Target, a YegP family protein from Planctomycetaceae: MPAKFVLKKIKNGEVKFNLHAANGEIILSSESYKQKSSAKRGIASVQKNCENDSRYDRRENRSKKPYFVLRAANSKIIGQSEYYSTPAMMEKGIKAVMKAGSTTAVEDLT

Starting nanobody binder, numbered sequentially along the chain: EVQLVESGGGLVQAGGSLRLSCVASGITLSTYYGAWYRQPPGNERDWVATIYGGGTYYADSVKGRFTVSRDNAKNTLYLQMNSLEPEDTATYYCWDSSYRIWGQGTLVTVSS

Here is the predicted structure of the unmutated complex.
């Protein structure tokens, strides 16, 4: 299955996107947006930035579990990963976003 | 002034060994989470090895050949590289979780 972005509406009427790897796993999630057009611009930003390792900011949550955020050139966060059990799994997640993030496939479920 | 300084790079023949050091100044390195990355010429930066909590983790391409370690008394992160191959040629960077900063890198060139 090809990688794809999925646009969806959440309970408060806002829109978000998820990036799905070819195996169906969600590997990056956006914030919510008030308008679908803003979510689509977020998708374009992922496509533009996903292959540049310097755009990935590696972090830990309060439980010391690693995760990453993807940033645009202006440092705004475009998306966030799940929390991983190990840094090795997080690094695999980064590689998955690098591989999948330039996909033009978008499924609009809004 | 906070910075990480990598050293120990150089030219080595295939099959050889090098030990890289990453010394922090102006800060204390994390005792929990530090890592090494490398950027081969003309390519994006790749993850190499991590020391995290009580464990060490390695990219598949370096498992069994590279060892990451830390000396807290010397405020230093190490990467021992054995059985070097030409594809290990890269600039090596250390990264520290406490301040999420990168060093300027040390060049490793492995000749055949």
């Amino acid at each position: 299955m090809p990688a794809k972005f999925v646009l969806k509406k959440i309970k408060n009427g806002e829109v978000k996107f998820n990036l799905h790897a070819a195996n169906g796993e969600i590997i990056l999630s956006s914030e919510s947006y008030k308008q679908k057009s803003s979510a689509k611009r977020g998708i374009a930003s992922v496509q533009k930035n996903c292959e540049n390792d310097s755009r990935y900011d590696r972090r830990e949550n309060r439980s010391k579990k690693p995760y990453f955020v993807l940033r645009a050139a202006n440092s705004k966060i475009i998306g966030q990963s799940e929390y991983y059990s190990t840094p090795a799994m997080m690094e695999k997640g980064i590689k998955a976003v690098m591989k999948a993030g330039s996909t033009t496939a978008v499924e609009d479920l809004t | 002034e906070v910075q990480l300084v990598e050293s120990g790079g150089g030219l080595v023949q295939a099959g050889g060994s090098l030990r890289l050091s990453c010394v922090a100044s102006g800060i204390t390195l994390s005792t929990y989470y530090g890592a090494w990355y490398r950027q081969p010429p003309g390519n994006e930066r790749d993850w190499v090895a991590t020391i995290y909590g009580g464990g060490t983790y390695y990219a598949d391409s370096v498992k069994g050949r590279f060892t990451v370690s830390r000396d807290n008394a010397k405020n230093t992160l190490y990467l021992q590289m054995n059985s070097l191959e030409p594809e290990d040629t890269a600039t090596y960077y250390c990264w520290d979780s406490s301040y999420r900063i990168w060093g300027q890198g040390t060049l490793v060139t492995v000749s055949s």

All structures and binding outcomes here are computational estimates, and none has been measured.

## Variant 1: Y52R

Would you expect Y52R, in the binder's CDR2, to destabilise the complex?

Prediction: Yes, it is likely much less stable.

Tyr52 hydrogen-bonds to the backbone of the target's Lys64 and rests against its Pro66 and Pro87. With arginine, no reliable pose emerges, perhaps because a flexible, charged chain covers prolines poorly. The starting sequence remains the working design.

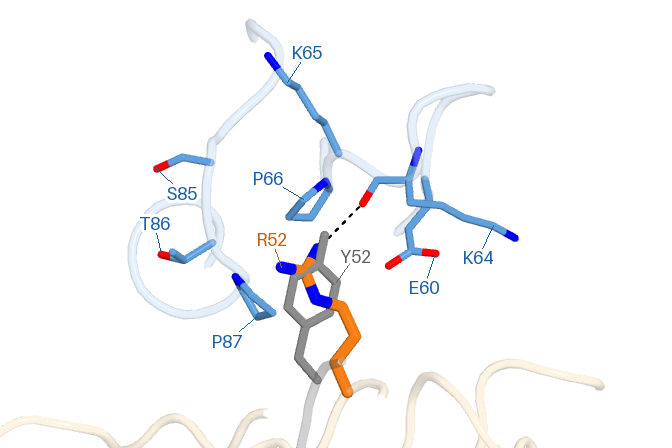
Y52R near target Lys64, Pro66 and Pro87, with the old side chain gray, the new one orange and target residues blue. In every panel, a dashed line is a polar contact in that particular model; a bond that most other predictions lack is treated as absent in the text.

## Variant 2: Y52W

After Y52W, does binding to the target go down?

Prediction: No, it is expected to go up.

Trp52 keeps both proline contacts, reaches the target's Thr86 and trades the Lys64 hydrogen bond for one to Glu60. The binder's Tyr32 also settles against Glu60. The larger ring probably covers this patch better while still donating a hydrogen bond. Y52W joins the working design.

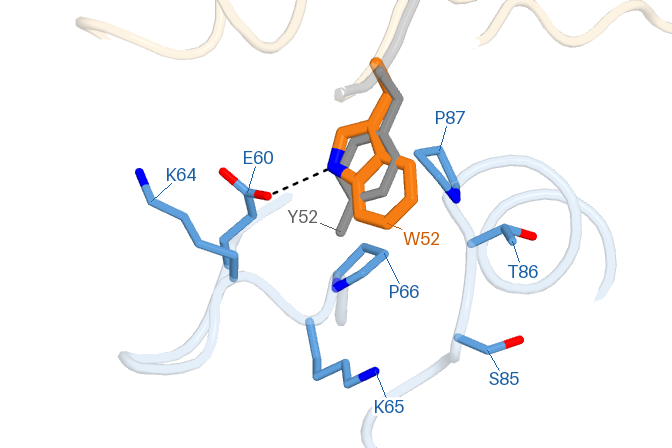
Y52W beside target Glu60, Pro66, Thr86 and Pro87.

## Variant 3: W95Y

Would W95Y, in CDR3, bind any differently from the working design?

Prediction: Yes, modelled binding is weaker.

Like tryptophan, Tyr95 lies against the target's Arg58, and it adds a hydrogen bond to that residue's backbone. However, the binder's Arg100 loses its salt bridge to target Asp57, and Tyr32 leaves target Glu60. These losses may outweigh the new bond. Trp95 stays.

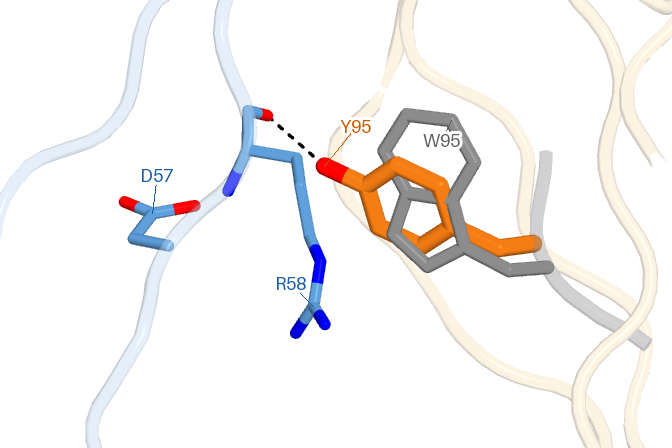
W95Y beside target Asp57 and Arg58.

## Variant 4: Y33L

What does Y33L, in CDR1, do to binding?

Prediction: It greatly weakens computed binding.

Tyr33 lies against the target's Glu60 and Pro87, and leucine gives no dependable pose. A shorter, purely nonpolar side chain may be unable to serve both neighbours. Tyr33 stays.

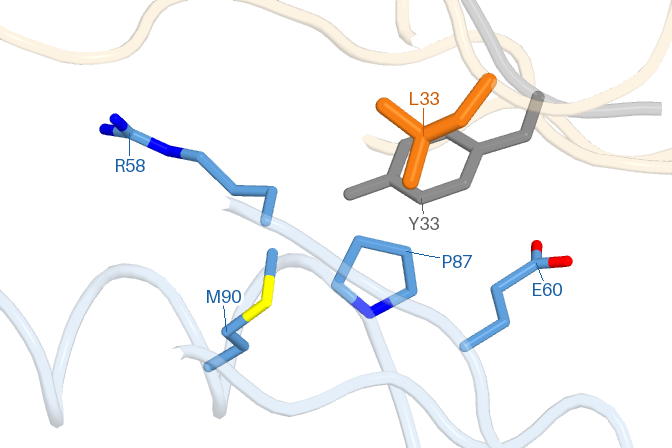
Y33L near target Glu60 and Pro87.

## Variant 5: Y32H, Y33R, W52L

Do Y32H, Y33R and W52L together favour binding or disfavour it?

Prediction: They strongly disfavour it in the model.

The original rings together contact the target's Glu60, Lys64, Pro66, Thr86 and Pro87. With all three replaced, the binder cannot be placed with confidence, and no single mutation can be blamed. None is kept.

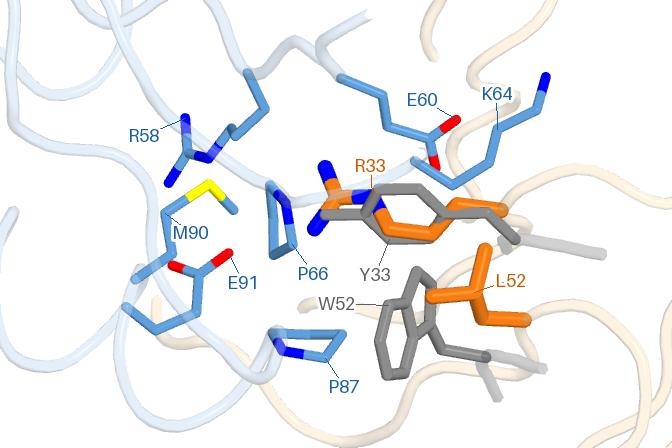
W52L and Y33R near target Glu60, Pro66 and Pro87.

## Variant 6: Y57H

Would you expect Y57H, in CDR2, to destabilise the complex?

Prediction: Yes, it is likely destabilised.

Both rings touch the target's Thr86 and Ala88, so the contacts do not explain the drop. Smaller, more polar histidine may cover them less well. The binder keeps Tyr57.

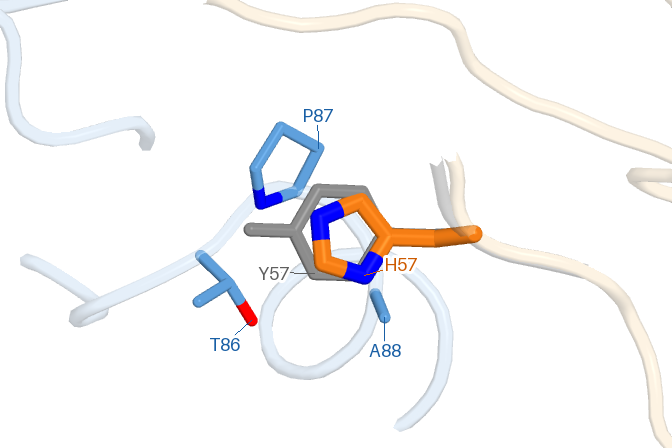
Y57H beside target Thr86, Pro87 and Ala88.

## Variant 7: Y32Q, Y33F, T50K

After Y32Q, Y33F and T50K, does binding go down?

Prediction: Yes, it is expected to fall sharply.

The binder's Tyr32 normally meets target Glu60 and Lys64, while Tyr33 and CDR2's Thr50 share target Pro87. The variant has no trustworthy pose. Losing a ring, losing a hydroxyl or placing a charge against proline could each contribute. The working design is unchanged.

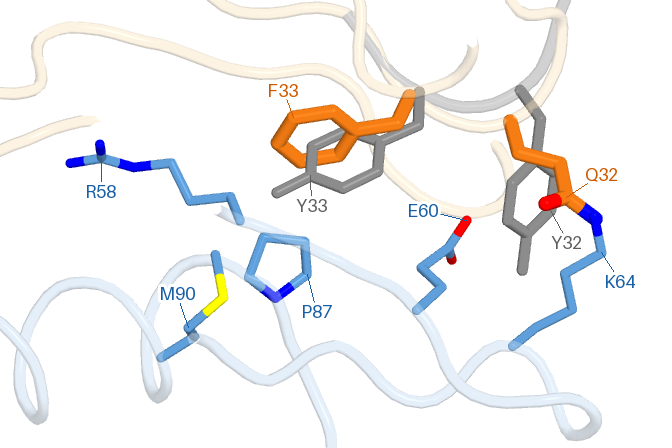
Y33F and Y32Q laid onto the earlier design's pose, near target Glu60, Lys64 and Pro87.

## Variant 8: W52K

Would W52K bind any differently from the working design?

Prediction: Yes, modelled binding is far weaker.

Lys52 forms a salt bridge with the target's Glu60, hydrogen-bonds to the Lys64 backbone and still touches Pro87. It gives up Pro66 and Thr86, though, which suggests that charge pairing cannot replace a broad ring here. Trp52 stays.

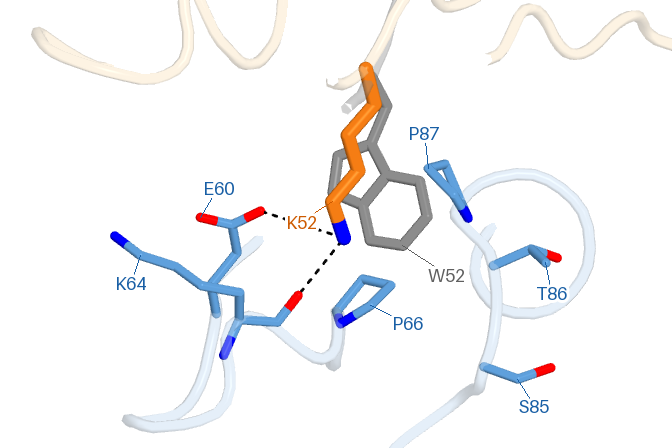
W52K near target Glu60, Lys64, Pro66 and Pro87.

## Variant 9: Y32S

What does Y32S, in CDR1, do to binding?

Prediction: It weakens computed binding substantially.

Tyr32 rests against the target's Glu60 and Lys64, whereas serine only grazes Glu60. A hydroxyl without the ring is probably too short to reach their side chains well. Y32S is dropped.

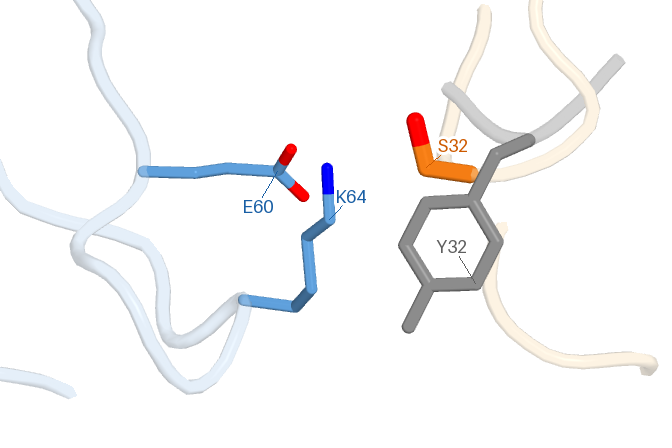
Y32S near target Glu60 and Lys64.

## Variant 10: T50I

Does T50I favour binding or disfavour it?

Prediction: It favours binding in the model.

Threonine and isoleucine both touch the target's Pro87, so no new partner explains the gain. Isoleucine keeps the branched shape but replaces the hydroxyl with hydrocarbon, which plausibly suits the nonpolar proline ring. T50I joins the working design.

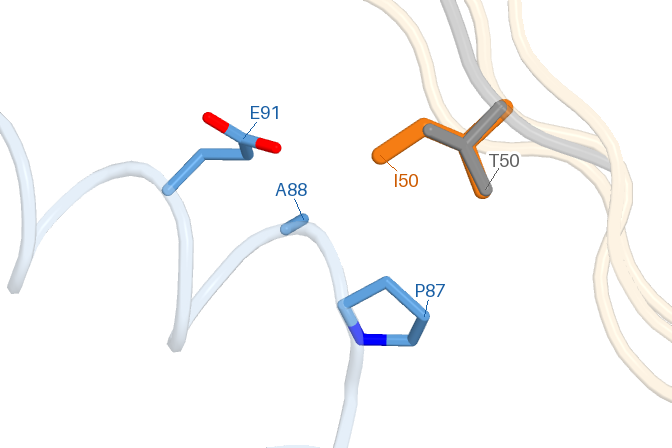
T50I near target Pro87, Ala88 and Glu91.

## Variant 11: Y32W, G55S, S97G

Would you expect Y32W, G55S and S97G to destabilise the complex?

Prediction: No, it is likely stabilised.

Trp32 still lies against the target's Lys64, and it hydrogen-bonds to Glu60 where tyrosine only touched. Binder positions 55 (CDR2) and 97 (CDR3) make no lasting target contact before or after. The new bond could help, but the others might alter loop shape, so credit stays with the set. All three join the working design.

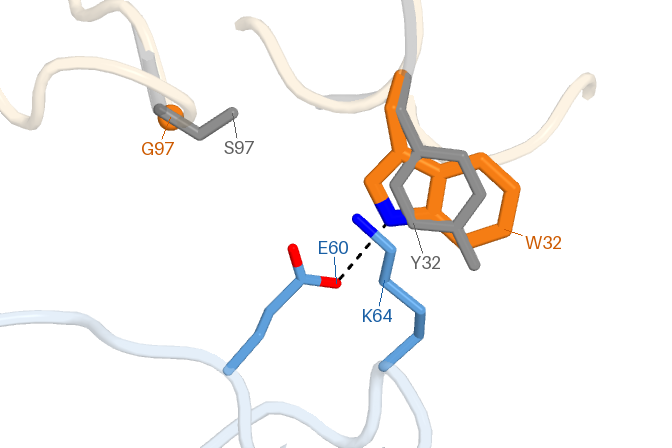
Y32W and S97G, with target Glu60 and Lys64.

## Variant 12: W32H, W52D, Y57A

After W32H, W52D and Y57A, does binding go down?

Prediction: Yes, a large drop is expected.

His32 keeps the bond to the target's Glu60 but loses Lys64. Asp52 touches only target Pro87, and Ala57 loses Thr86 and hardly reaches Ala88. Shrinking these side chains together probably leaves too much surface uncovered. None is kept.

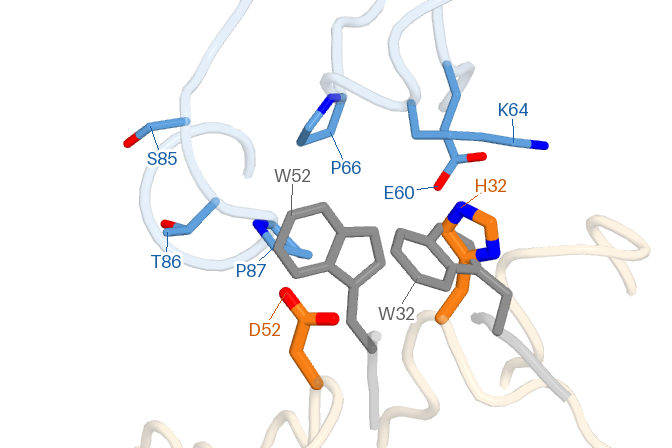
W52D and W32H near target Glu60, Lys64, Pro66 and Pro87.

## Variant 13: Y33F, Y57N, R100K

Would Y33F, Y57N and R100K together bind any differently from the working design?

Prediction: Yes, modelled binding is much weaker.

Phe33 shifts from the target's Glu60 and Pro87 to Arg58 and Met90. The binder's Asn57 leaves target Thr86 and Ala88, just brushing Pro87, and Trp32 loses its Glu60 bond. In CDR3, Lys100 preserves the salt bridge to target Asp57. The interface seems to rearrange, with no single cause isolated. The working design stands.

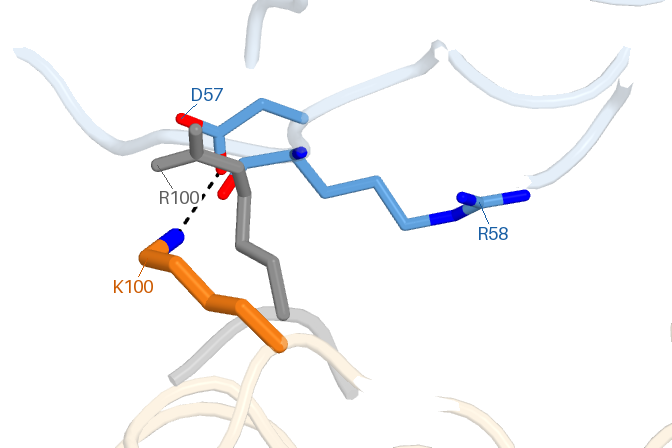
R100K near target Asp57 and Arg58, with the old binder laid onto the new pose.

## Variant 14: Y33K

What does Y33K do to binding?

Prediction: It weakens computed binding.

Lys33 gains a salt bridge to the target's Glu60 but loses Pro87. Its neighbour Trp32 loses both its Glu60 bond and its Lys64 contact. Pairing with Glu60 may explain why lysine costs less than leucine did, though it seems not to replace tyrosine's packing. Tyr33 stays.

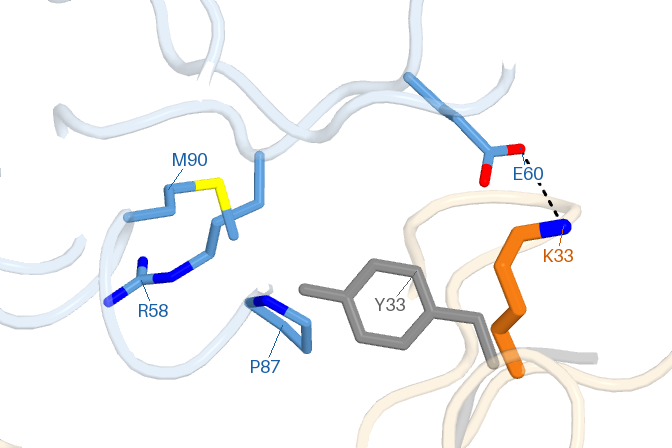
Y33K near target Glu60 and Pro87.

## Variant 15: W32Y, W52Y, G53D

Do W32Y, W52Y and G53D together favour binding or disfavour it?

Prediction: They disfavour it in the model.

Neither tyrosine hydrogen-bonds to the target's Glu60 as the tryptophans did. Tyr32 touches Glu60 but not Lys64, while Tyr52 bonds to the Lys64 backbone and keeps Pro87, losing Pro66 and Thr86. Binder position 53, in CDR2, has no steady target contact either way. The result fits the earlier preference for Trp52, without isolating it. None is kept.

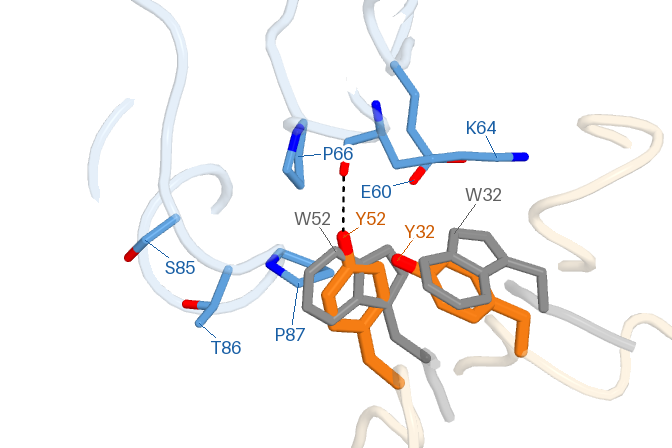
W52Y and W32Y near target Glu60, Lys64, Pro66 and Pro87.

## Variant 16: W52R

Would you expect W52R to destabilise the complex?

Prediction: Yes, it is likely much less stable.

Arg52 reaches both target prolines and the Lys64 backbone, but loses Thr86 and the Glu60 bond. The binder's Trp32 also leaves Lys64, and Tyr33 leaves Glu60. Merely touching the prolines seems insufficient, and the ring may also help position CDR1. Trp52 stays.

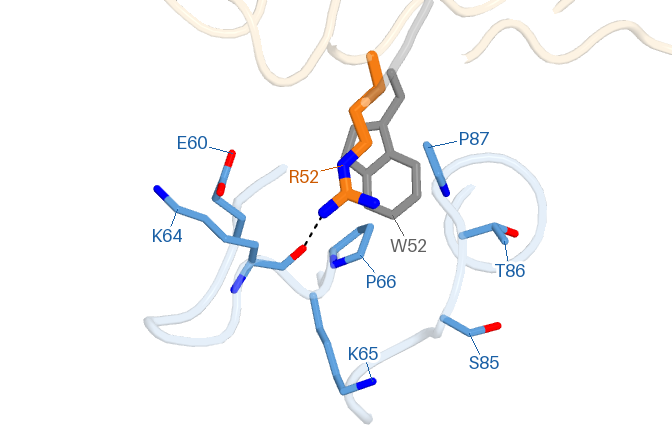
W52R near target Glu60, Lys64, Pro66 and Pro87.

## Variant 17: W52T

After W52T, does binding go down?

Prediction: Yes, it is expected to drop steeply.

Thr52 retains only the target's Pro87. Trp32 loses its Glu60 bond and Lys64 contact, and Tyr33 slips off Glu60. Threonine is probably too small to fill the site. Trp52 stays.

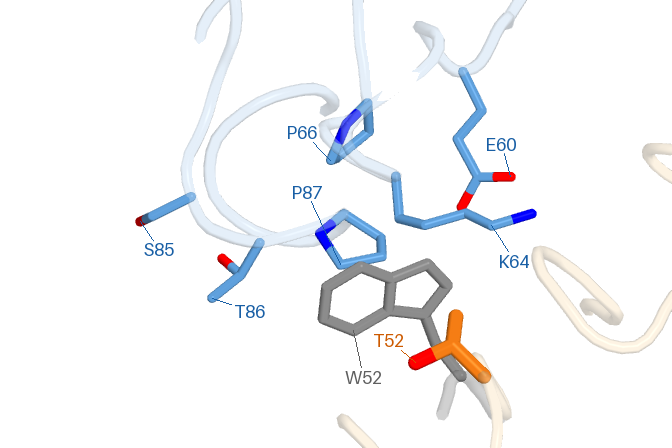
W52T near target Glu60, Pro66, Thr86 and Pro87.

## What this target wants

The best design is variant 11, carrying Y32W, T50I, Y52W, G55S and S97G. It has a confidently modelled interface and is predicted to bind far better than the start.

Final sequence: EVQLVESGGGLVQAGGSLRLSCVASGITLSTWYGAWYRQPPGNERDWVAIIWGGSTYYADSVKGRFTVSRDNAKNTLYLQMNSLEPEDTATYYCWDGSYRIWGQGTLVTVSS

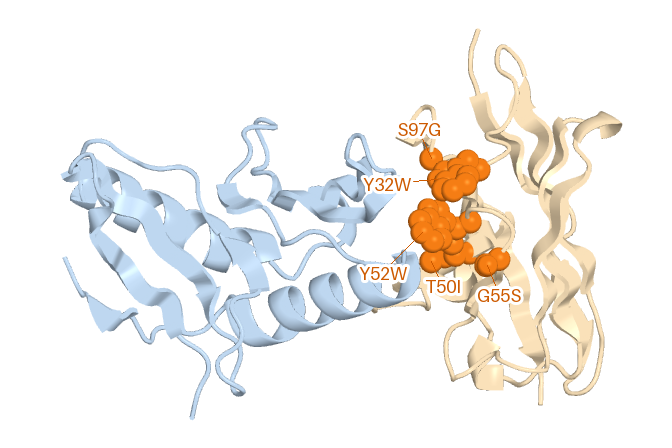
The final complex, with the target pale blue, the binder pale orange and side chains that differ from the start as orange spheres.

The predictions favour large aromatic side chains around the target's Glu60, Lys64, Pro66 and Thr86 to Ala88. Binder position 52 does best with tryptophan, which covers both prolines and hydrogen-bonds to Glu60. Position 32 appears to need a large ring, although tryptophan's advantage there comes only from a combined variant. Tyrosine is preferred at binder positions 33 and 57, nonpolar isoleucine at 50 against target Pro87, and tryptophan at 95 against target Arg58.

The binder's framework also contributes, though it is never varied: Tyr37 hydrogen-bonds to target Arg58 and Glu91, and Trp47 lies against Ala88 and Glu91. Salt bridges join binder Arg45, Asp46 and Arg100 to target Asp53, Lys95 and Asp57, respectively.

Avoid shrinking the aromatic side chains or exchanging them for charged ones. Even when lysine at binder position 33 or 52 pairs with Glu60, the predictions favour the ring it replaces.